# Nanobody mutations against a bacterial glycoside hydrolase family 57 N-terminal domain-containing protein

Target: MGFIKIKLKKRKDIVKFNFLYSLHQHLGWPRSDKYNPEQIYIYTTDDLFDINKKVLFRIKNWVSFDII

Starting nanobody, numbered sequentially along the chain: QVQLVETGGGLVQPGGSLRLSCAASGFTGRVLPMGWARQVPGKGLEWVSYIASDGDTDYQDSVKGRFTISRDNAKSTVYLQMNSLKPEDTAVYYCATIEQDEDTGRIRNSWGQGTQVTVSS

Every structure and every binding outcome described here was computed; nothing was measured.

## Pro33 to Ile and Gly105 to Phe

Pro33, in CDR1 of the binder, sat against the target's helical Val15. Gly105, in CDR3, only grazed the target's Ser32. Seemingly, the predicted affinity of the Pro33 to Ile, Gly105 to Phe variant was far lower than that of the running best, which was still the starting design. The modelled pose was too uncertain to read contacts from. Phe is much larger than Gly, so crowding near Ser32 is one possible reason, but the two mutations were not separated.

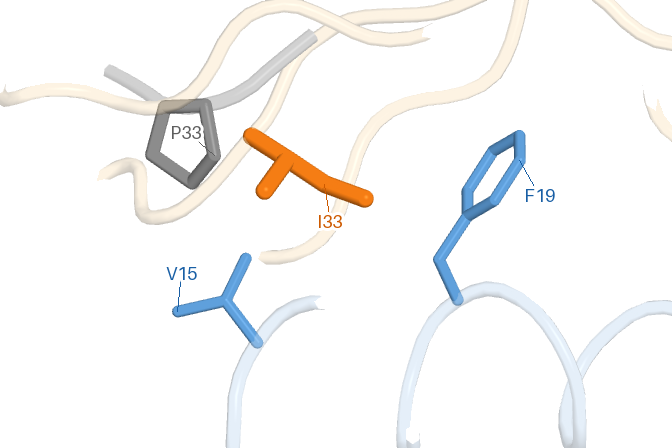
Pro33 to Ile, with the old side chain in gray, the new one in orange and the target's Val15 and Phe19 in blue. These views use one predicted model apiece and draw its polar contacts as dashes; the text counts only contacts that most of the models share.

## Asp54 to Gln, Asp58 to Glu and Ile98 to Tyr

Asp54 and Asp58, both in CDR2, formed salt bridges with the target's Lys12 and Lys16, and Asp58 also lay against Lys16. Ile98, in CDR3, touched Val15 and Phe19. The modelled interaction between the target and this triple variant suffered, and the starting design remained the running best. No reliable set of new contacts emerged. Tyr is bulkier and more polar than Ile, so it may have suited the hydrophobic surface around Val15 and Phe19 less well, though any of the three mutations could be responsible.

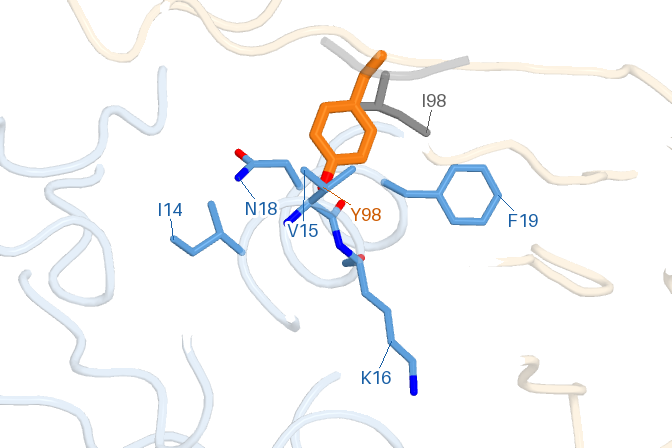
Ile98 to Tyr, laid onto the earlier design's pose, near the target's Ile14, Val15, Lys16, Asn18 and Phe19.

## Ala96 to Ser and Ile107 to Tyr

Both residues are in CDR3. Ala96 brushed the target's Phe19, and Ile107 rested on Asn18. The computed effect of Ala96 to Ser with Ile107 to Tyr on target engagement was an improvement over the running best, so both mutations were carried forward. Ser96 still only brushed Phe19, while Tyr107 touched Ile14 as well as Asn18. Nearby, Ile98 exchanged its contact with Val15 for one with Asn18. A likely reason is that Tyr offers a polar hydroxyl beside the polar Asn18, which Ile cannot, but the contribution of Ser96 was not isolated.

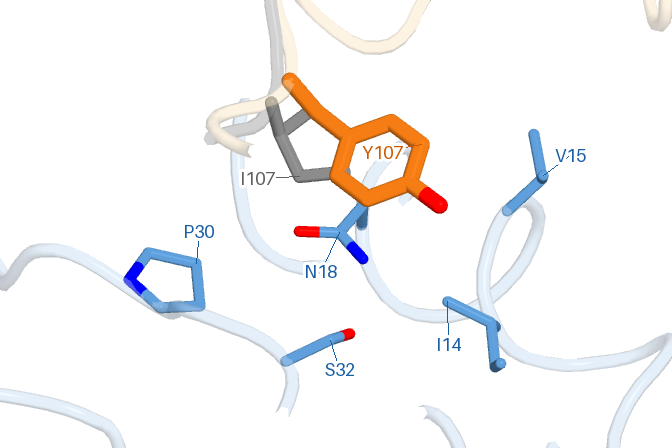
Ile107 to Tyr beside the target's Ile14, Val15, Asn18, Pro30 and Ser32.

## Pro33 to Leu and Tyr107 to Leu

Pro33 touched Val15, and Tyr107 touched Ile14 and Asn18. The Pro33 to Leu, Tyr107 to Leu variant was predicted to keep roughly the affinity of the running best, which was left unchanged. Leu33 reached Phe19 as well as Val15, but Leu107 kept only Asn18. The binder's Leu32, Leu45 and Ser96 gained contacts with Val15, Leu23 and Phe19, respectively. Against that, Asp54 and Asp56 lost their salt bridges with Lys12, and Asp58 lost its packing against Lys16. The added hydrophobic contacts may have offset the lost charge pairs.

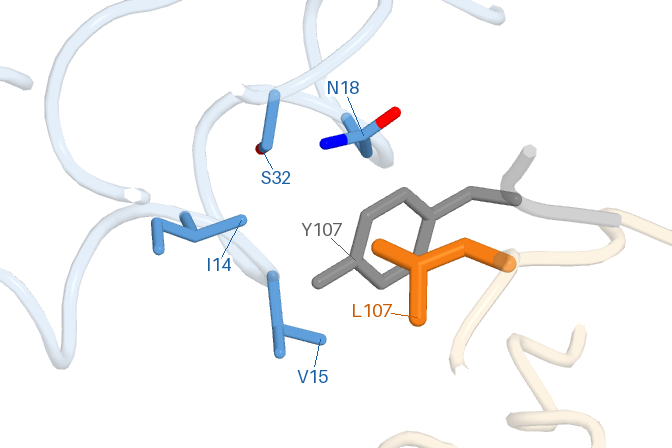
Tyr107 to Leu beside the target's Ile14, Val15, Asn18 and Ser32.

## Glu102 to Tyr, Tyr107 to Leu and Asn109 to Pro

All three positions are in CDR3. Glu102 had no lasting contact with the target, Tyr107 touched Ile14 and Asn18, and Asn109 hydrogen-bonded to Ser22. Benchmarked against the running best, this variant ranked lower for predicted binding and was not carried forward. Tyr102 still made no lasting contact, Leu107 kept only Asn18, and Pro109 touched Ser22 without the hydrogen bond. Leu45, Ser96 and Ile98 gained contacts with Leu23, Phe19 and Val15. Leu107 has no polar group to offer Asn18, which may have contributed, but the mutations came together.

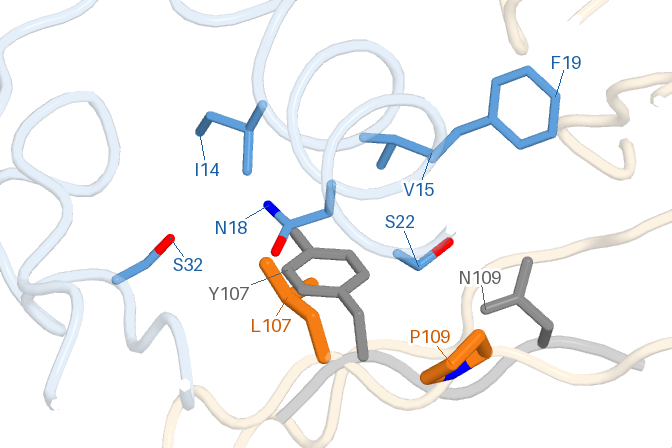
Tyr107 to Leu and Asn109 to Pro near the target's Ile14, Val15, Asn18, Phe19, Ser22 and Ser32.

## Pro33 to Leu and Tyr107 to Ile

The starting contacts were again Pro33 with Val15, and Tyr107 with Ile14 and Asn18. Seemingly, this variant's predicted affinity was far lower than that of the running best, which stood. Leu33 touched Val15 and Phe19, Leu32 gained Val15, and Ile107 kept only Asn18. The Asp54 and Asp56 salt bridges with Lys12 disappeared, as did Asp58's packing against Lys16. The same losses accompanied the Leu33, Leu107 pair, which roughly held its rank, so the contacts do not explain why Ile107 fared so much worse.

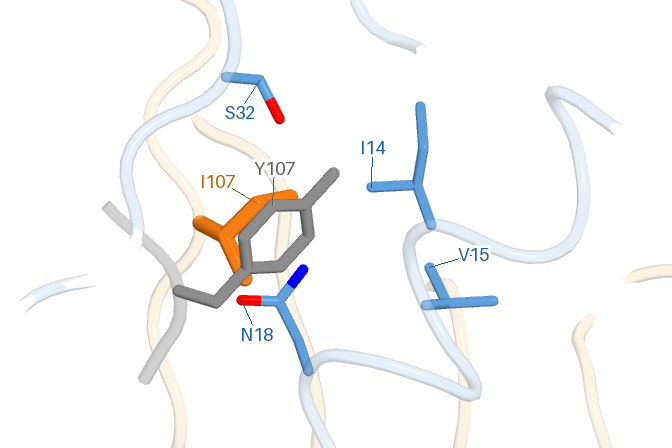
Tyr107 to Ile beside the target's Ile14, Val15, Asn18 and Ser32.

## Ala52 to Glu, Glu102 to Tyr and Tyr107 to Leu

Neither Ala52, in CDR2, nor Glu102 had a lasting target contact, while Tyr107 touched Ile14 and Asn18. The modelled interaction between the target and this variant suffered, and the running best was retained. Leu107 held both of its predecessor's contacts, and Tyr102 remained free of the target. The side chain of Tyr50 gained a hydrogen bond to the backbone of Lys16, Ser96 gained Phe19, and Ile98 gained Val15. Glu52, however, came near the target's Asp13, and repulsion between the two negative charges may have cost something.

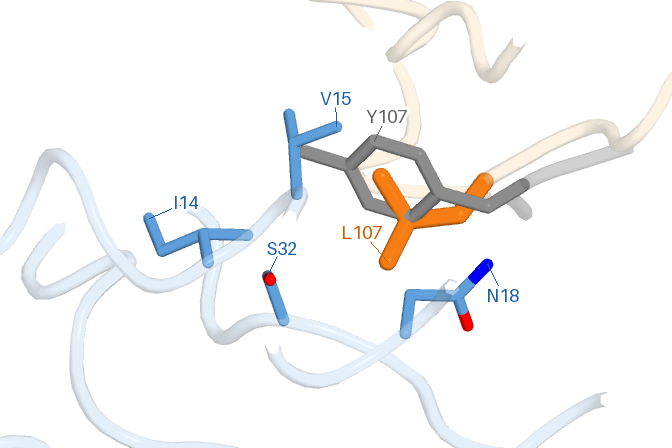
Tyr107 to Leu beside the target's Ile14, Val15, Asn18 and Ser32.

## Asp54 to Gln, Asp58 to Glu and Arg106 to Trp

Asp54 was paired with Lys12. Asp58 was paired with Lys16 and also touched Trp62. Arg106, in CDR3, lay on Trp29 but close to Arg31, which carries the same positive charge. The computed effect on target engagement was a reduction relative to the running best, which did not change. Gln54 merely skimmed Lys12, whereas Glu58 preserved the Lys16 salt bridge. Trp106 touched Trp29, Pro30, Arg31 and Tyr43, and both Gly105 and Tyr107 gained hydrogen bonds with Ser32. Taken together, these contacts do not account for the lower rank.

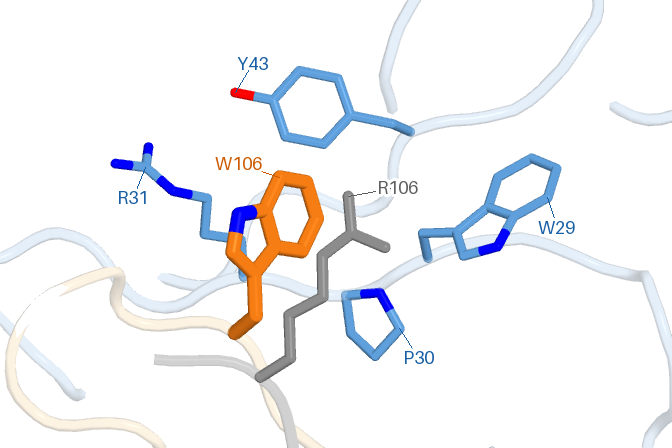
Arg106 to Trp among the target's Trp29, Pro30, Arg31 and Tyr43.

## Gly35 to Val and Tyr50 to Met

Gly35, in CDR1, came just within reach of Phe19, while Tyr50, in CDR2, lay against Lys16 and Phe19. The variant was predicted to lose a large amount of affinity for the target, and it was set aside. Its pose was not dependable enough to assign new contacts. Val adds bulk where Gly had no side chain, so crowding near Phe19 is plausible, although the pair was not separated.

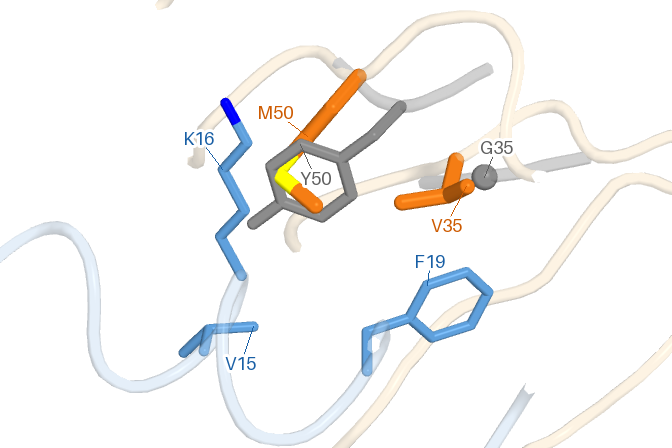
Tyr50 to Met and Gly35 to Val near the target's Val15, Lys16 and Phe19.

## Tyr107 to Leu

This single mutation replaced the Tyr that touched Ile14 and Asn18. Benchmarked against the running best, the variant ranked lower for predicted binding, so Tyr107 was kept. Leu107 touched the same two target residues, and Ile98 even regained Val15. Since contact was maintained, the likelier loss is chemical: Leu lacks the hydroxyl that Tyr can present near polar Asn18.

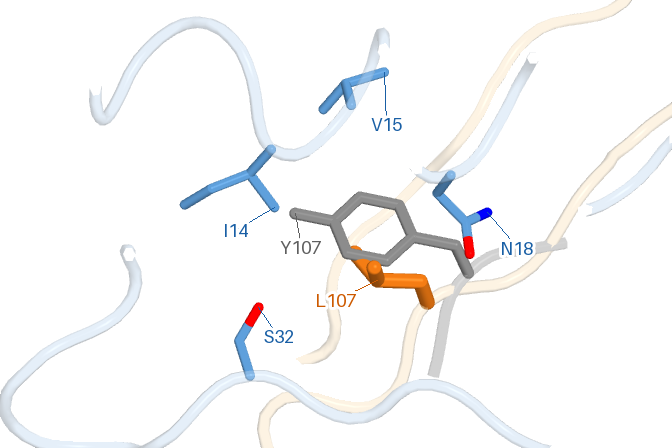
Tyr107 to Leu, made alone, beside the target's Ile14, Val15, Asn18 and Ser32.

## Tyr50 to Ile and Tyr107 to Ser

Tyr50 touched Lys16 and Phe19, and Tyr107 touched Ile14 and Asn18. Seemingly, this variant's predicted affinity was about the same as that of the running best, which remained in place. Ile50 kept both of its predecessor's contacts, and Ser107 hydrogen-bonded to Asn18 but no longer reached Ile14. Gln100 gained a hydrogen bond to Ser32, while Asp54 lost its salt bridge with Lys12. Ser107 retains a hydroxyl, which may have helped compensate for its smaller size.

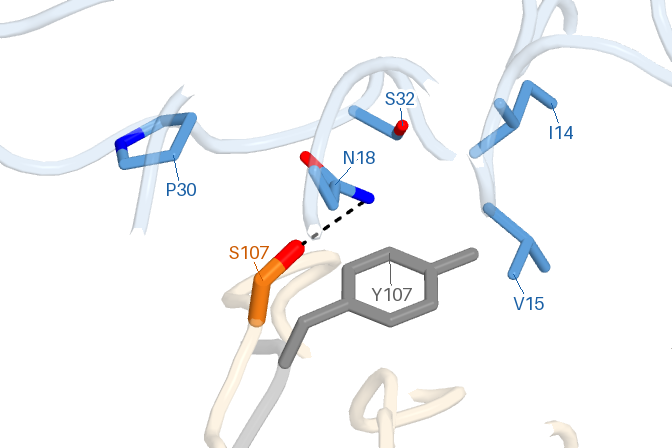
Tyr107 to Ser beside the target's Ile14, Val15, Asn18, Pro30 and Ser32.

## Pro33 to Tyr and Asp54 to Ser

Pro33 touched Val15, and Asp54 was paired with Lys12. The modelled interaction between the target and this variant suffered badly, and neither mutation was carried forward. The predicted complex was too poorly defined to show what replaced those contacts. Tyr is far bulkier than Pro and may have crowded the surface near Val15, but the effect cannot be assigned to one mutation.

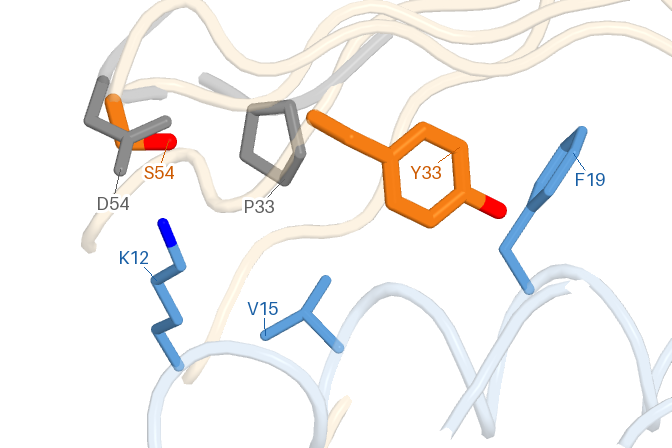
Pro33 to Tyr and Asp54 to Ser, laid onto the earlier design's pose, near the target's Lys12, Val15 and Phe19.

## Asp56 to Glu, Asp58 to Gly and Tyr59 to His

These CDR2 neighbors each had a role. Asp56 was paired with Lys12, Asp58 was paired with Lys16 and touched Trp62, and the backbone of Tyr59 hydrogen-bonded to Trp62. The computed effect on target engagement was a large reduction relative to the running best, which was kept. No trustworthy contacts could be assigned afterward. Gly58 has no side chain with which to pair with Lys16, a probable contributor among three simultaneous mutations.

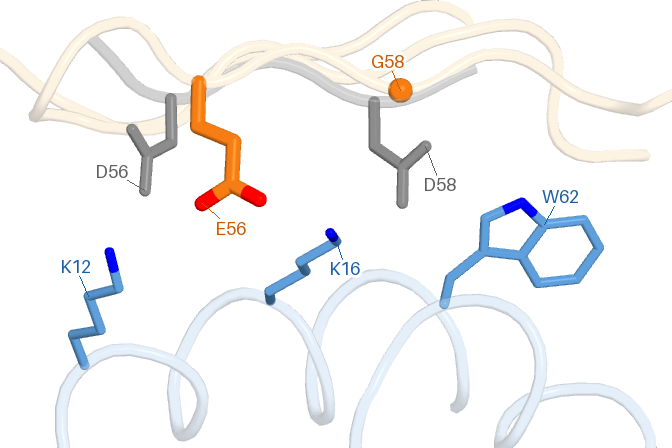
Asp58 to Gly and Asp56 to Glu near the target's Lys12, Lys16 and Trp62.

## Pro33 to Leu, Glu102 to Tyr and Asn109 to Pro

Pro33 touched Val15, Glu102 had no lasting contact, and Asn109 hydrogen-bonded to Ser22. This variant was predicted to gain affinity for the target, and all three mutations joined the running best. Leu33 touched both Val15 and Phe19, Pro109 rested on Ser22, and Tyr102 stayed clear of the target. Leu32, Leu45 and Ser96 gained contacts with Val15, Leu23 and Phe19. The gain came despite the loss of Asp54's salt bridge with Lys12. Wider hydrophobic contact by Leu33 may have helped, but its share was not isolated.

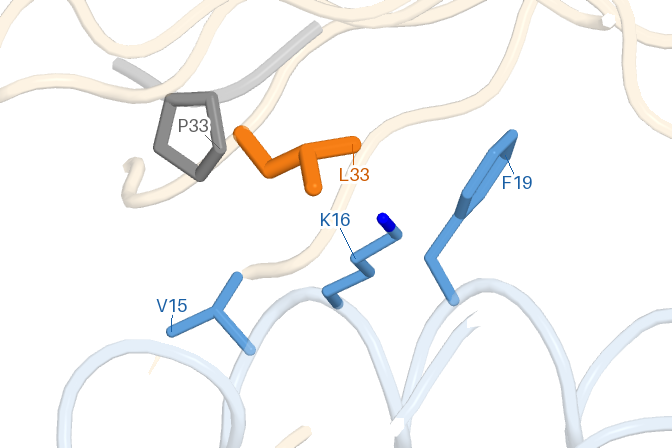
Pro33 to Leu near the target's Val15, Lys16 and Phe19.

## Leu33 to Ile

Leu33 touched Val15 and Phe19. Benchmarked against the running best, this single-mutation variant ranked lower for predicted binding, and Leu33 was retained. Ile33 touched the same pair, but Leu32 and Ile98 lost Val15, and Ser96 lost Phe19. Tyr50 and Ala52 gained Val15 in exchange. Ile is as hydrophobic as Leu but differently branched, so shape is a more likely cause than polarity.

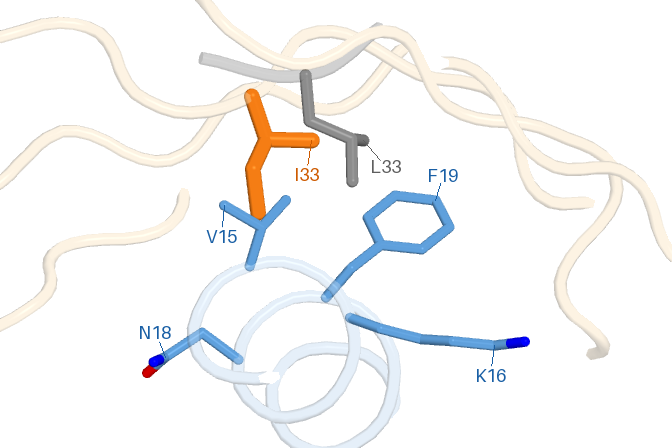
Leu33 to Ile near the target's Val15, Lys16, Asn18 and Phe19.

## Ala52 to Glu

Ala52 had no lasting contact with the target. Seemingly, the Ala52 to Glu variant's predicted affinity was higher than that of the running best, and the mutation was carried forward. Glu52 made only light contact with Lys12 and Val15, while Tyr50 gained a hydrogen bond to Lys16. A negative side chain near positively charged Lys12 is a plausible source of the gain.

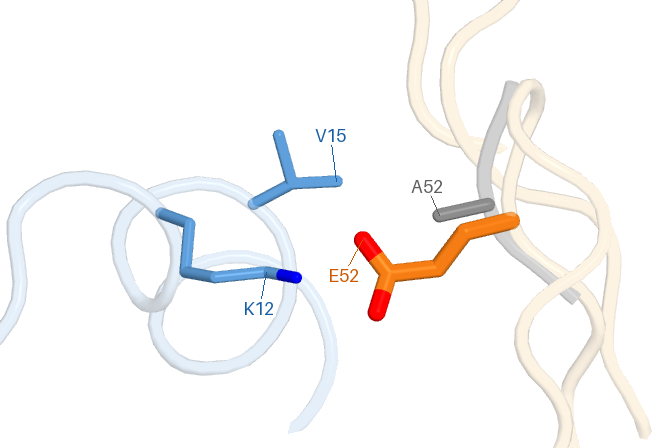
Ala52 to Glu near the target's Lys12 and Val15.

## Leu32 to Ile and Leu33 to Tyr

These adjacent CDR1 residues both touched Val15, and Leu33 also touched Phe19. The modelled interaction between the target and this variant suffered severely, so both Leu residues stayed. The predicted arrangement was too unsettled to reveal new contacts. The bulk and added polarity of Tyr33 may have fitted this hydrophobic patch poorly, though Ile32 cannot be excluded.

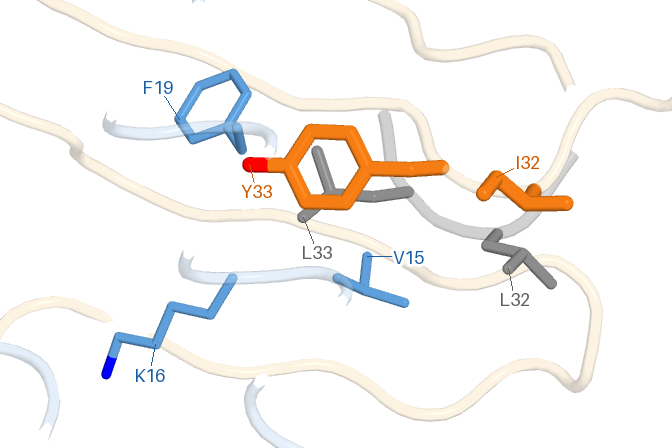
Leu33 to Tyr and Leu32 to Ile near the target's Val15, Lys16 and Phe19.

## Ile98 to Leu

Ile98 touched Val15, Asn18 and Phe19. The computed effect of this single mutation was a large reduction in target engagement relative to the running best, and Ile98 was kept. Leu98 touched only Asn18, and Tyr50 lost its hydrogen bond to Lys16. Leu and Ile are equal in size, so the different branching probably cost the contacts with Val15 and Phe19.

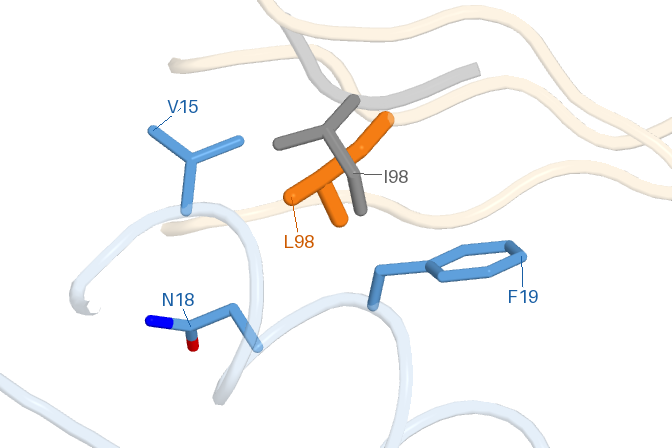
Ile98 to Leu near the target's Val15, Asn18 and Phe19.

## Asp56 to Glu and Ser96 to Met

Asp56 was paired with Lys12, and Ser96 touched Phe19. The variant was predicted to lose a large amount of affinity for the target, leaving the running best as it was. Glu56 made no lasting contact, whereas Met96 reached both Phe19 and Leu23, and the framework residue Trp111 lost Leu23. The missing Lys12 salt bridge is a reasonable suspect, but Met96 may also have contributed.

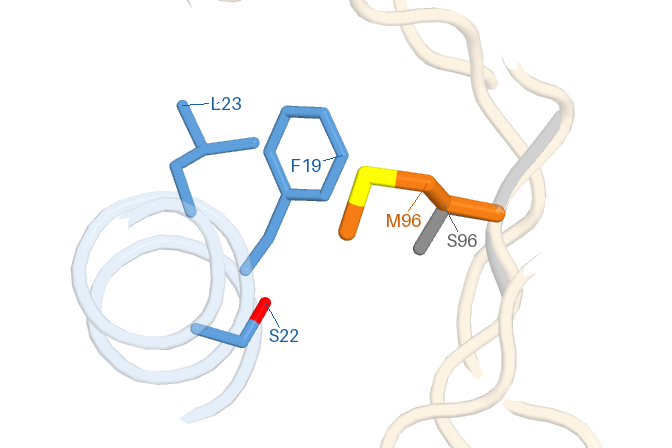
Ser96 to Met near the target's Phe19, Ser22 and Leu23.

## The best design

The overall best was the Ala52 to Glu variant, which carried Pro33 to Leu, Ala52 to Glu, Ala96 to Ser, Glu102 to Tyr, Ile107 to Tyr and Asn109 to Pro. It was predicted to bind far better than the starting design.

Best design: QVQLVETGGGLVQPGGSLRLSCAASGFTGRVLLMGWARQVPGKGLEWVSYIESDGDTDYQDSVKGRFTISRDNAKSTVYLQMNSLKPEDTAVYYCSTIEQDYDTGRYRPSWGQGTQVTVSS

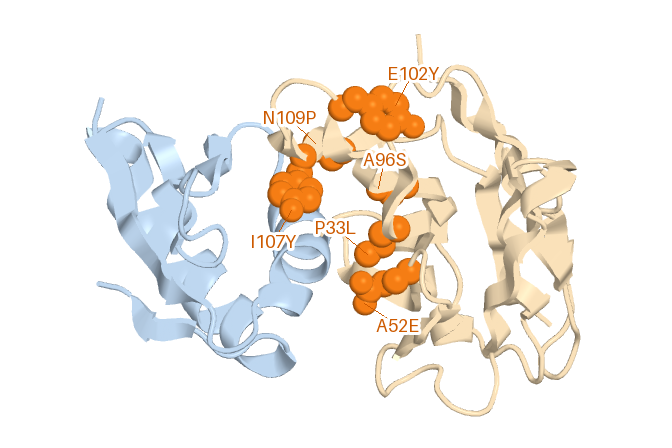
The whole complex, with the target in pale blue, the binder in pale orange and the side chains that differ from the starting design as orange spheres.

## What this target favors in a binder

The predictions favor a hydrophobic center bordered by negative charge. Ile98 should stay: Leu alone was far worse, and Tyr appeared only in a weaker combination. At position 33, Leu is the best supported choice. Ile alone ranked lower, and both combinations containing Tyr fell far behind. Leu32 adds contact with Val15, and the framework residues Trp47 and Trp111 cover Phe19, Leu20, Ser22, Leu23 and Trp62, though neither Trp was tested by mutation.

Toward Lys12 and Lys16, the predictions favor keeping Asp56 and Asp58. Glu56 occurred only in far weaker combinations, and Glu58 only in weaker ones. The Asp54 salt bridge looks less essential, because the design improved without it. Glu52 helped in the later background, but an earlier variant placed it near Asp13, where its charge is unwelcome.

Position 107 favors a hydroxyl near Asn18. Tyr outranked Leu in the direct comparison, and Ser roughly held its rank alongside Ile50. Tyr50 remains a sound choice for Lys16 and Phe19, although that same pair suggests Ile may be tolerated. Ser96, Tyr102 and Pro109 belong to the best design, but their separate contributions are unknown.

What to avoid is less certain, because most of the evidence comes from combinations. Caution is warranted with added bulk at Gly35 and Gly105, and with Met at position 96. Arg106 sits near the like-charged Arg31, yet the one variant with Trp there ranked lower, so that position remains unresolved.